# Nanobody designs against an Actinomadura anti-sigma factor antagonist

The target is an anti-sigma factor antagonist from Actinomadura.

Target sequence: MTSADRPAPPTGLSRERRPGATVVALRGELDMATAPALREALRIALRDPGALVVIDLADVTFCDASGLALLVGTRRRTEREGAAVVLAAPRPHLARLLEISGLDRYFSVHRTVEAAGLAGPGGGSAAA

Starting nanobody, numbered sequentially rather than by an antibody scheme: EVQLVESGGGLVQAGGSLRLSCVASGITFDRIYMAWYRQPPGNERDWVATIIGGYTDYADSVKGRFTVSRDNAKNTLYLQMNSLEPEDTATYYCWDEDPDIWGQGTLVTVSS

Modelled complex:
């Protein structure tokens, strides 16, 4: 279990259904200790996801390889059900990790949830 | 159904090398995510190495000695283990986050 040298926000998620999109906000640390519970919560939250899922990362304070794996697995599962998945608002550390891993070419990444929801996959293109 | 099968474990002297394989069936390796874990006797399962996208990462205890790689044509994940130490003795597992499955494990024993 990763030690918290500082108070960390509680790890969790919340979901909001919107016209044309489901928004899931992740919070806290995405790592080996938290990923199993988050995976199950994401599976439940993203049943019947509609056409677009936005993963809001604004409150994610830490992410390692296990956290990246959680995001990839979520995309795999959700796209098998016919919905596109986009990421929104990663903090600088996570944005850099996406870049280093090459996952910024795998995911459509947007600066805000609003931009992600309006543009769909690929930021500014007509979305499917 | 998805299955993972590890192989390549065995008995090796300290300082030696082994290469572990994990063959996946029922899924296509898409260059995204796989990981190796190990469970030393009497202990919890510990993360060893991850390959995700173009990114690899390693536990501090194995950096510089272990290398993860994959062969998409064979649906196989590899763990090259060099400079083995007795503390590397464990059952080694491969893992896929989706659908969250483990292989049966392959035992590595490193003798002094």

All structures here are computed, and the effect of each change is inferred from the modelled interface rather than measured.

Design 1. With E97K in CDR3, predicted binding is weaker than for the starting nanobody, which remains the baseline. The change reverses a charge, but neither sequence settles into a reliable position on the target, so no contact can explain the drop.

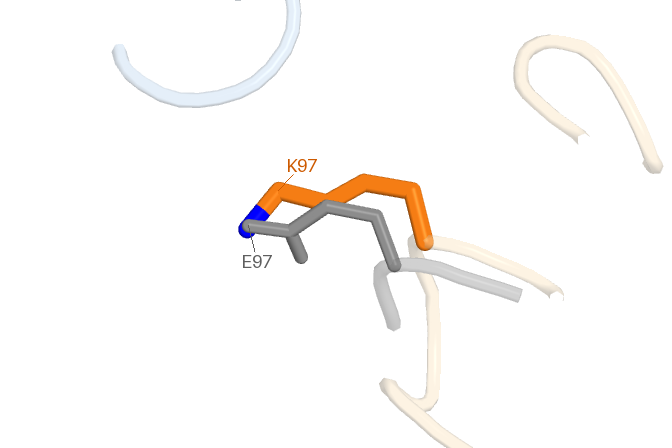
E97K, with the old binder laid onto the new pose, the old side chain in gray and the new in orange; target residues would be blue, but none is close enough to draw. Dashes in these pictures mark polar contacts in a single prediction; the text goes by what most predictions agree on, which may be fewer bonds.

Design 2. I52L/G53F in CDR2 ranks lower than the baseline. It shifts a side-chain branch and puts an aromatic ring in place of a flexible glycine. The binder's placement is uncertain before and after, so the cause is unknown.

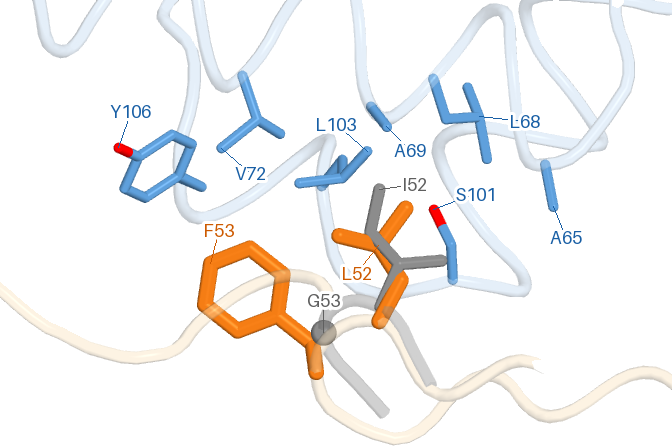
I52L/G53F with target A65, L68, A69, V72, S101, L103 and Y106.

Design 3. Y33G in CDR1 is predicted to boost binding and becomes the baseline. The nanobody now takes a defined position, with CDR2 against a hydrophobic patch and the acidic CDR3 among the target's arginines. G33 itself makes no consistent contact, which suggests that the tyrosine ring was obstructing this fit.

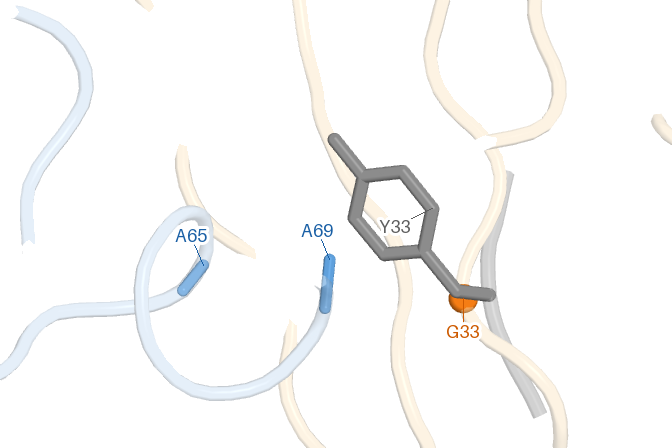
Y33G with target A65 and A69.

Design 4. E97M/D98Y in CDR3 is expected to reduce affinity sharply. In the baseline, binder E97 forms a salt bridge and a backbone hydrogen bond with target R39 and lies against A69 and L70. Binder D98 pairs with target R77 and R80 and makes a backbone hydrogen bond to R76. The variant has no dependable placement, probably because uncharged side chains cannot replace these ion pairs.

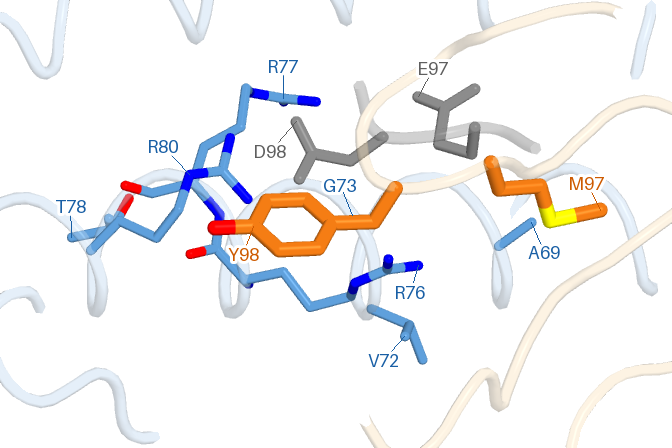
E97M/D98Y laid onto the earlier design's pose, with target A69, V72, G73, R76, R77, T78 and R80.

Design 5. Computed binding goes down with F29S/D30S in CDR1. Binder F29 had no regular partner, while S29 gains a backbone hydrogen bond to target R76. However, binder D98 loses its own such bond to R76, and S30 gives up the faint contact of D30 with target Y106. The new bond seems to be a trade rather than an addition.

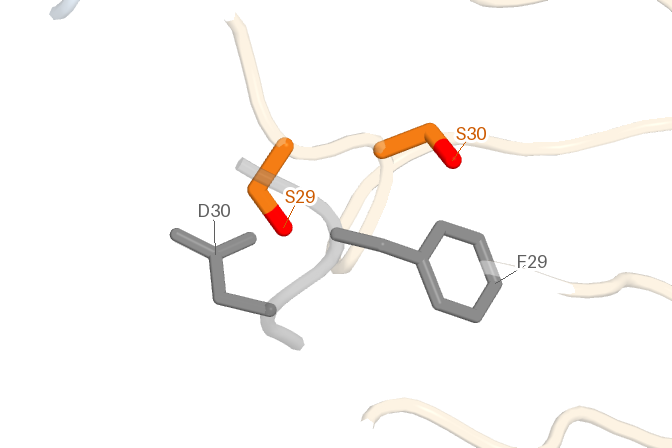
F29S/D30S, with the old binder laid onto the new pose and no target residue near enough to draw.

Design 6. I52L alone, in CDR2, ranks far lower than the baseline. Binder I52 nestles among target A65, L68, A69, V72 and L103, whereas the leucine version cannot be placed with any certainty. The two residues are equal in size and similarly hydrophobic, so shape is the likely issue: this patch may need a side chain that branches next to the backbone.

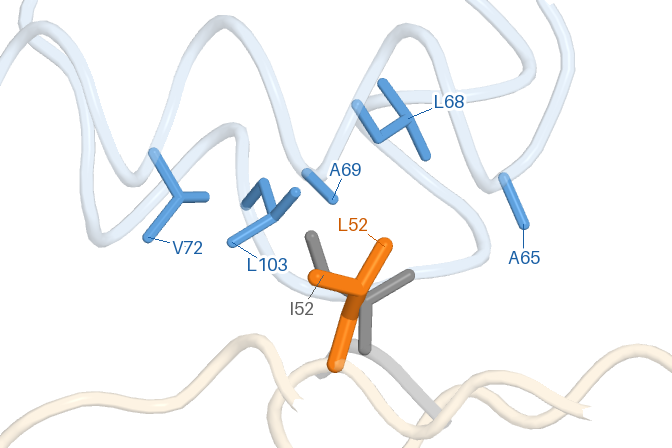
I52L with target A65, L68, A69, V72 and L103.

Design 7. P99Y in CDR3 makes predicted binding much weaker. Binder P99 only grazes target R39, yet the variant loses its defined position. So small a contact does not explain the result. In this version of the loop, proline may help orient the acidic residues on either side.

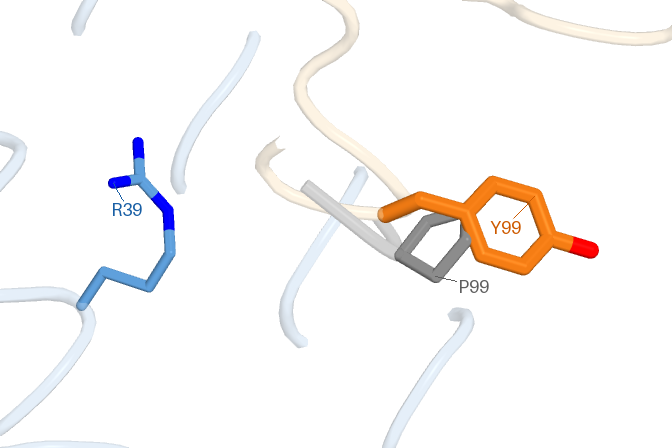
P99Y with target R39.

Design 8. G53P/D100N, in CDR2 and CDR3, is predicted to diminish binding greatly. Binder G53 brushes target S101, and binder D100 forms a salt bridge with target R39. Proline restricts the backbone and asparagine removes the charge, so either could account for the variant's lack of a reliable fit.

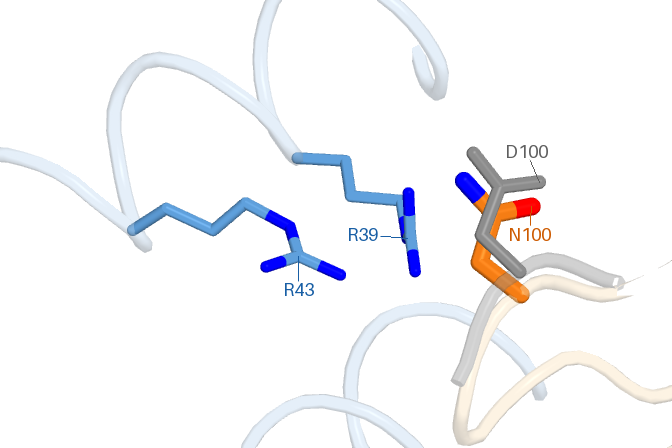
D100N laid onto the earlier design's pose, with target R39 and R43.

Design 9. I52V/D57T in CDR2 ranks lower. Valine keeps contact with target A65, L68, A69 and L103 but no longer reaches V72. Binder D57 sat near the like-charged target D64, whereas T57 is neutral and rests against A65. Binder R31 also gains contact with target R76. These apparent gains do not carry the pair, and the contacts do not show which change is responsible.

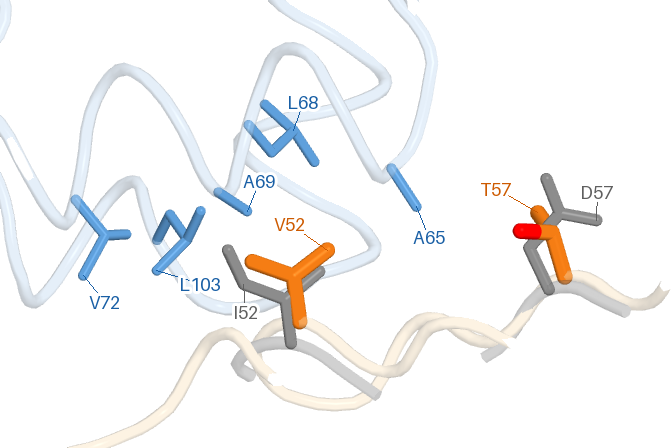
I52V/D57T with target A65, L68, A69, V72 and L103.

Design 10. Computed binding goes down steeply with D96E/D98L in CDR3. The baseline has salt bridges from binder D96 to target R76 and from binder D98 to target R77 and R80, while the variant finds no stable placement. E96 keeps its charge and L98 does not, making the leucine the likelier cause, although neither change is tested alone.

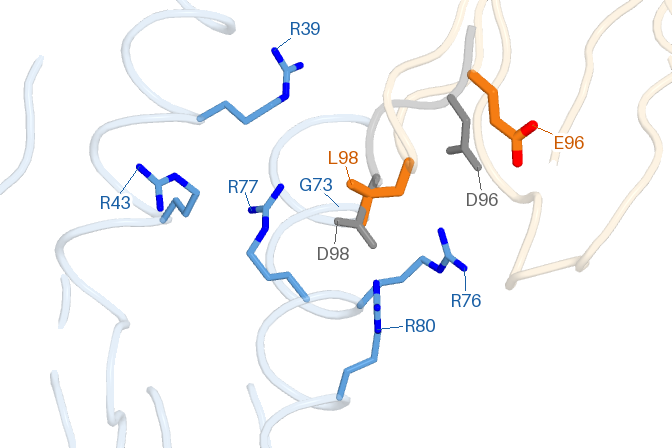
D96E/D98L with target R39, R43, G73, R76, R77 and R80.

Design 11. D30Q in CDR1 is expected to reduce affinity by a wide margin. Binder D30 has only marginal contact with target Y106, which does not explain why the variant's position becomes uncertain. Design 5 also removes this aspartate and falls, so its charge may help on an arginine-rich surface, or it may support the loop's shape.

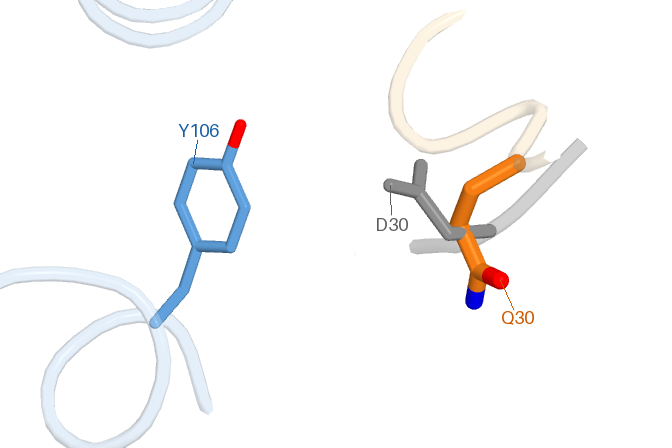
D30Q with target Y106.

Design 12. For E97W/D100Y in CDR3, predicted binding is far weaker. Binder E97 and D100 both form salt bridges with target R39, and with aromatic rings in their place the complex is no longer well defined. Rings can stack against arginine, but here they appear to be a poor substitute for negative charge and may also crowd the site.

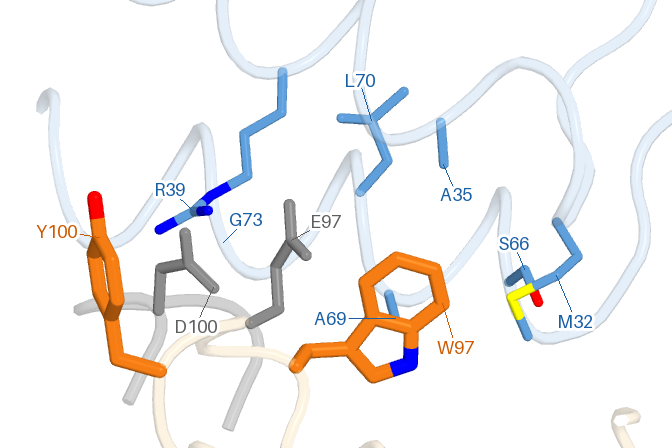
E97W/D100Y with target M32, A35, R39, S66, A69, L70 and G73.

Design 13. R31E in CDR1 is predicted to diminish binding. Binder R31 had no persistent contact, and E31 now touches target Y106. At the same time binder I32 loses Y106 and binder D98 loses target G73. The glutamate may unsettle the surrounding fit, so extra negative charge is not useful everywhere on this basic target.

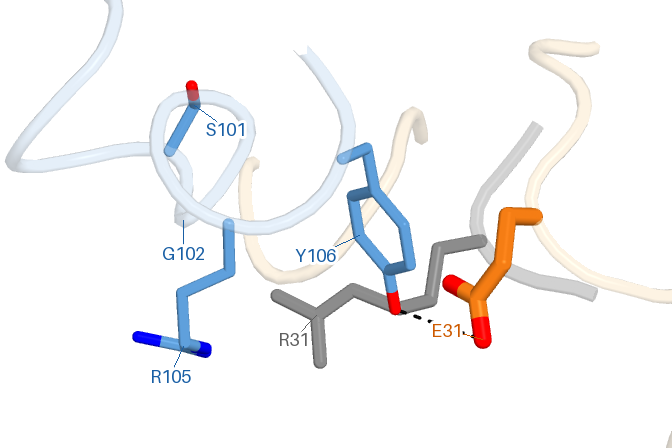
R31E with target S101, G102, R105 and Y106.

Design 14. G54R/D57E in CDR2 is expected to enhance affinity and becomes the baseline. Binder R54 keeps the glycine's backbone-to-backbone hydrogen bond with target S101, adds close contact with that residue and hydrogen-bonds to the backbone of target E99. Binder E57 is still near the acidic target D64, but now lies against A65 and hydrogen-bonds to its backbone. Both longer side chains seem to reach partners their predecessors could not, so the credit cannot be divided.

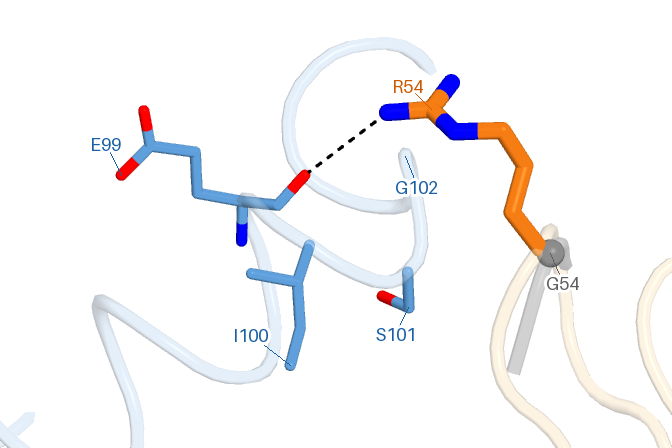
G54R with target E99, I100, S101 and G102.

Design 15. Computed binding goes up with R31L/I52V, in CDR1 and CDR2, and both changes are carried forward. Binder R31 had been skimming target R76, while L31 has no consistent partner. V52 again holds the hydrophobic patch except for target V72. Binder E57 gains contact with target D64, but binder D30, I32 and D98 lose close contact with target Y106, L103 and R76, respectively. The contacts offer little explanation, though removing a positive charge near R76 may help. Since I52V also appears in the lower-ranked design 9, valine is best read as tolerated.

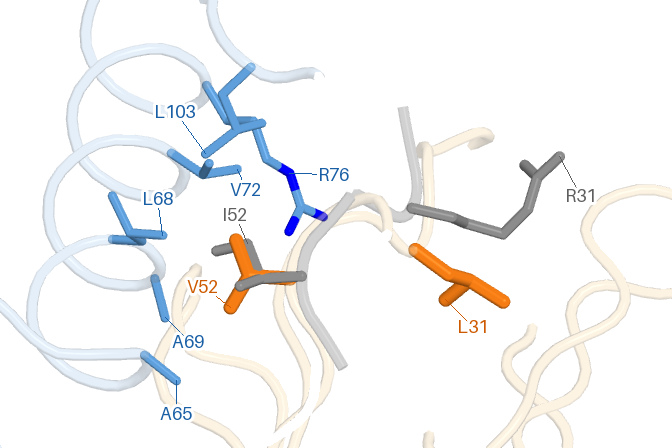
R31L/I52V with target A65, L68, A69, V72, R76 and L103.

Design 16. E57L/E97D, in CDR2 and CDR3, ranks far lower than the baseline. Binder L57 still touches target D64 and A65 and removes the charge repulsion, but it cannot hydrogen-bond to the A65 backbone. Binder D97 keeps the salt bridge to target R39 and adds one to R77, yet the shorter side chain leaves A69 and L70. The lost hydrogen bond, the lost nonpolar contact or both may outweigh the better charge pairing.

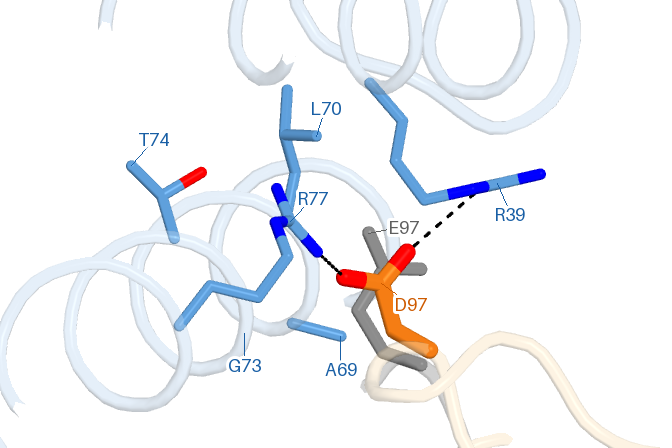
E97D with target R39, A69, L70, G73, T74 and R77.

Design 17. With D96R/D98E in CDR3, predicted binding is stronger, and this becomes the baseline. Binder R96 exchanges a salt bridge with target R76 for a like-charge approach. Binder E98 lies along target G73, R76 and R77 and keeps the salt bridge to R80, but loses the one to R77 and the backbone hydrogen bond to R76. Elsewhere, binder L31 gains target L103 and Y106, and binder Y55 gains target L68. Binder F29, I32 and V52 lose target R76, Y106 and L103, respectively. The local charges do not explain the gain, which may come from this resettling of the hydrophobic contacts.

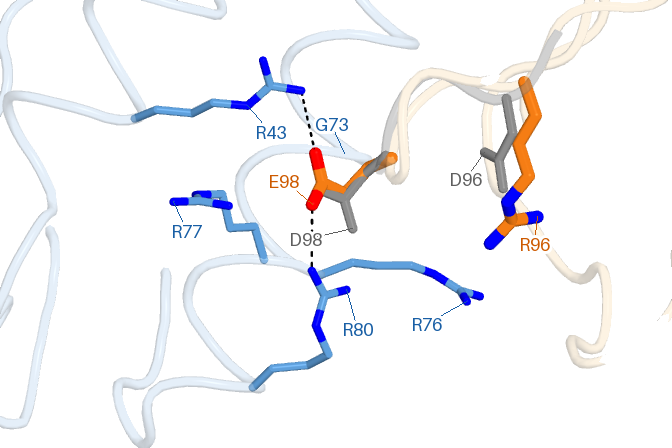
D96R/D98E with target R43, G73, R76, R77 and R80.

Design 18. L31M/Y55F, in CDR1 and CDR2, leaves predicted binding essentially unchanged, and the baseline stays. Binder M31 covers target L103 and Y106 as leucine does. Binder F55 keeps the tyrosine's contacts with target A65, L68, L97 and S101 but not I100, and binder D100 loses its salt bridge to target R39. Both changed positions appear to accept similar nonpolar side chains, with no evident need for the tyrosine hydroxyl.

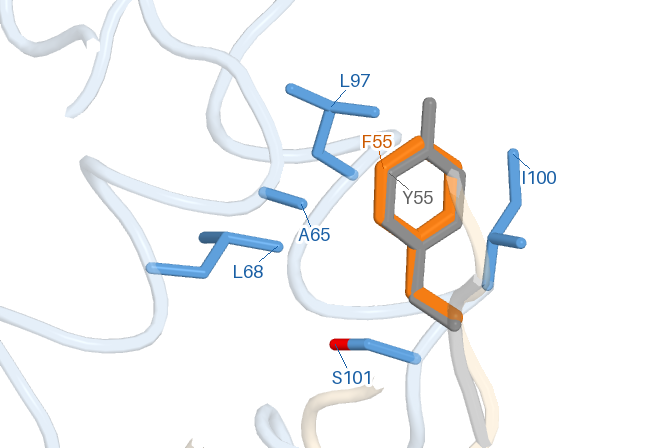
Y55F with target A65, L68, L97, I100 and S101.

Design 19. F29L/E98D/P99Y, in CDR1 and CDR3, is predicted to boost binding and is kept. Binder L29 lightly touches target R76, where F29 had no steady partner. Binder D98 gives up the glutamate's salt bridge to target R80 for one to R76, plus a backbone hydrogen bond to R77. Binder Y99 lies against target R80, whereas P99 had no consistent contact. Binder T28 gains a backbone hydrogen bond to target R76, and binder E97 gains a salt bridge and a backbone hydrogen bond with target R77, while binder I32 loses target V72. CDR3 appears to have shifted along the arginines. P99Y alone ranks far lower in design 7, so its effect evidently depends on the surrounding sequence.

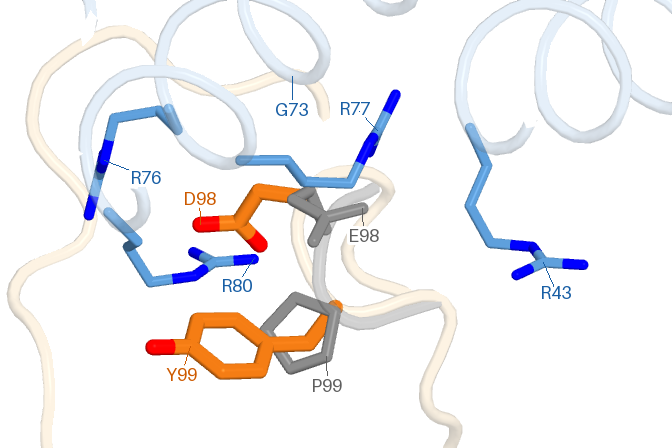
E98D/P99Y with target R43, G73, R76, R77 and R80.

Design 19 is the best overall, ranking far higher than the start and with a confidently modelled interface. Its net changes are F29L/R31L/Y33G/I52V/G54R/D57E/D96R/P99Y.

Final nanobody: EVQLVESGGGLVQAGGSLRLSCVASGITLDLIGMAWYRQPPGNERDWVATIVGRYTEYADSVKGRFTVSRDNAKNTLYLQMNSLEPEDTATYYCWREDYDIWGQGTLVTVSS

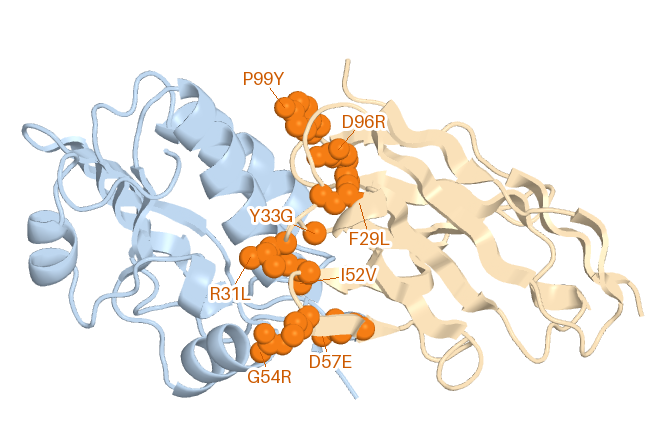
The whole final complex, with the target in pale blue, the binder in pale orange and side chains that differ from the start as orange spheres.

The predictions favor a binder that covers the target's helical hydrophobic patch and sets acidic residues against the neighboring arginines. On the patch, they favor valine or isoleucine at binder position 52 for target A65, L68 and A69, and an aromatic ring at 55 reaching toward target L97 and S101. Leucine or methionine at binder 31 suits target L103 and Y106, and glycine is preferred to tyrosine at 33. Around the edge, binder R54 and E57 are favored as a pair, hydrogen-bonding to the backbone of target S101 and A65. Binder T50 also touches target A65, and framework W47 meets target M32, though neither is varied.

Against target R39, R76, R77 and R80, the predictions favor glutamate at binder 97 and aspartate or glutamate at 98, supported by backbone hydrogen bonds. Binder R96 and Y99 are favored only in the combinations tried. Binder D30 and D100 are worth keeping despite their absence from the final contacts, since every design that replaces either ranks lower.

The models argue against leucine at binder 52, glutamate at 31, and hydrophobic or aromatic replacements for the CDR3 acids. They also caution against judging by charge alone: the best design tolerates binder R54, E57 and R96 near the like-charged target R105, D64 and R76, apparently because the overall fit compensates.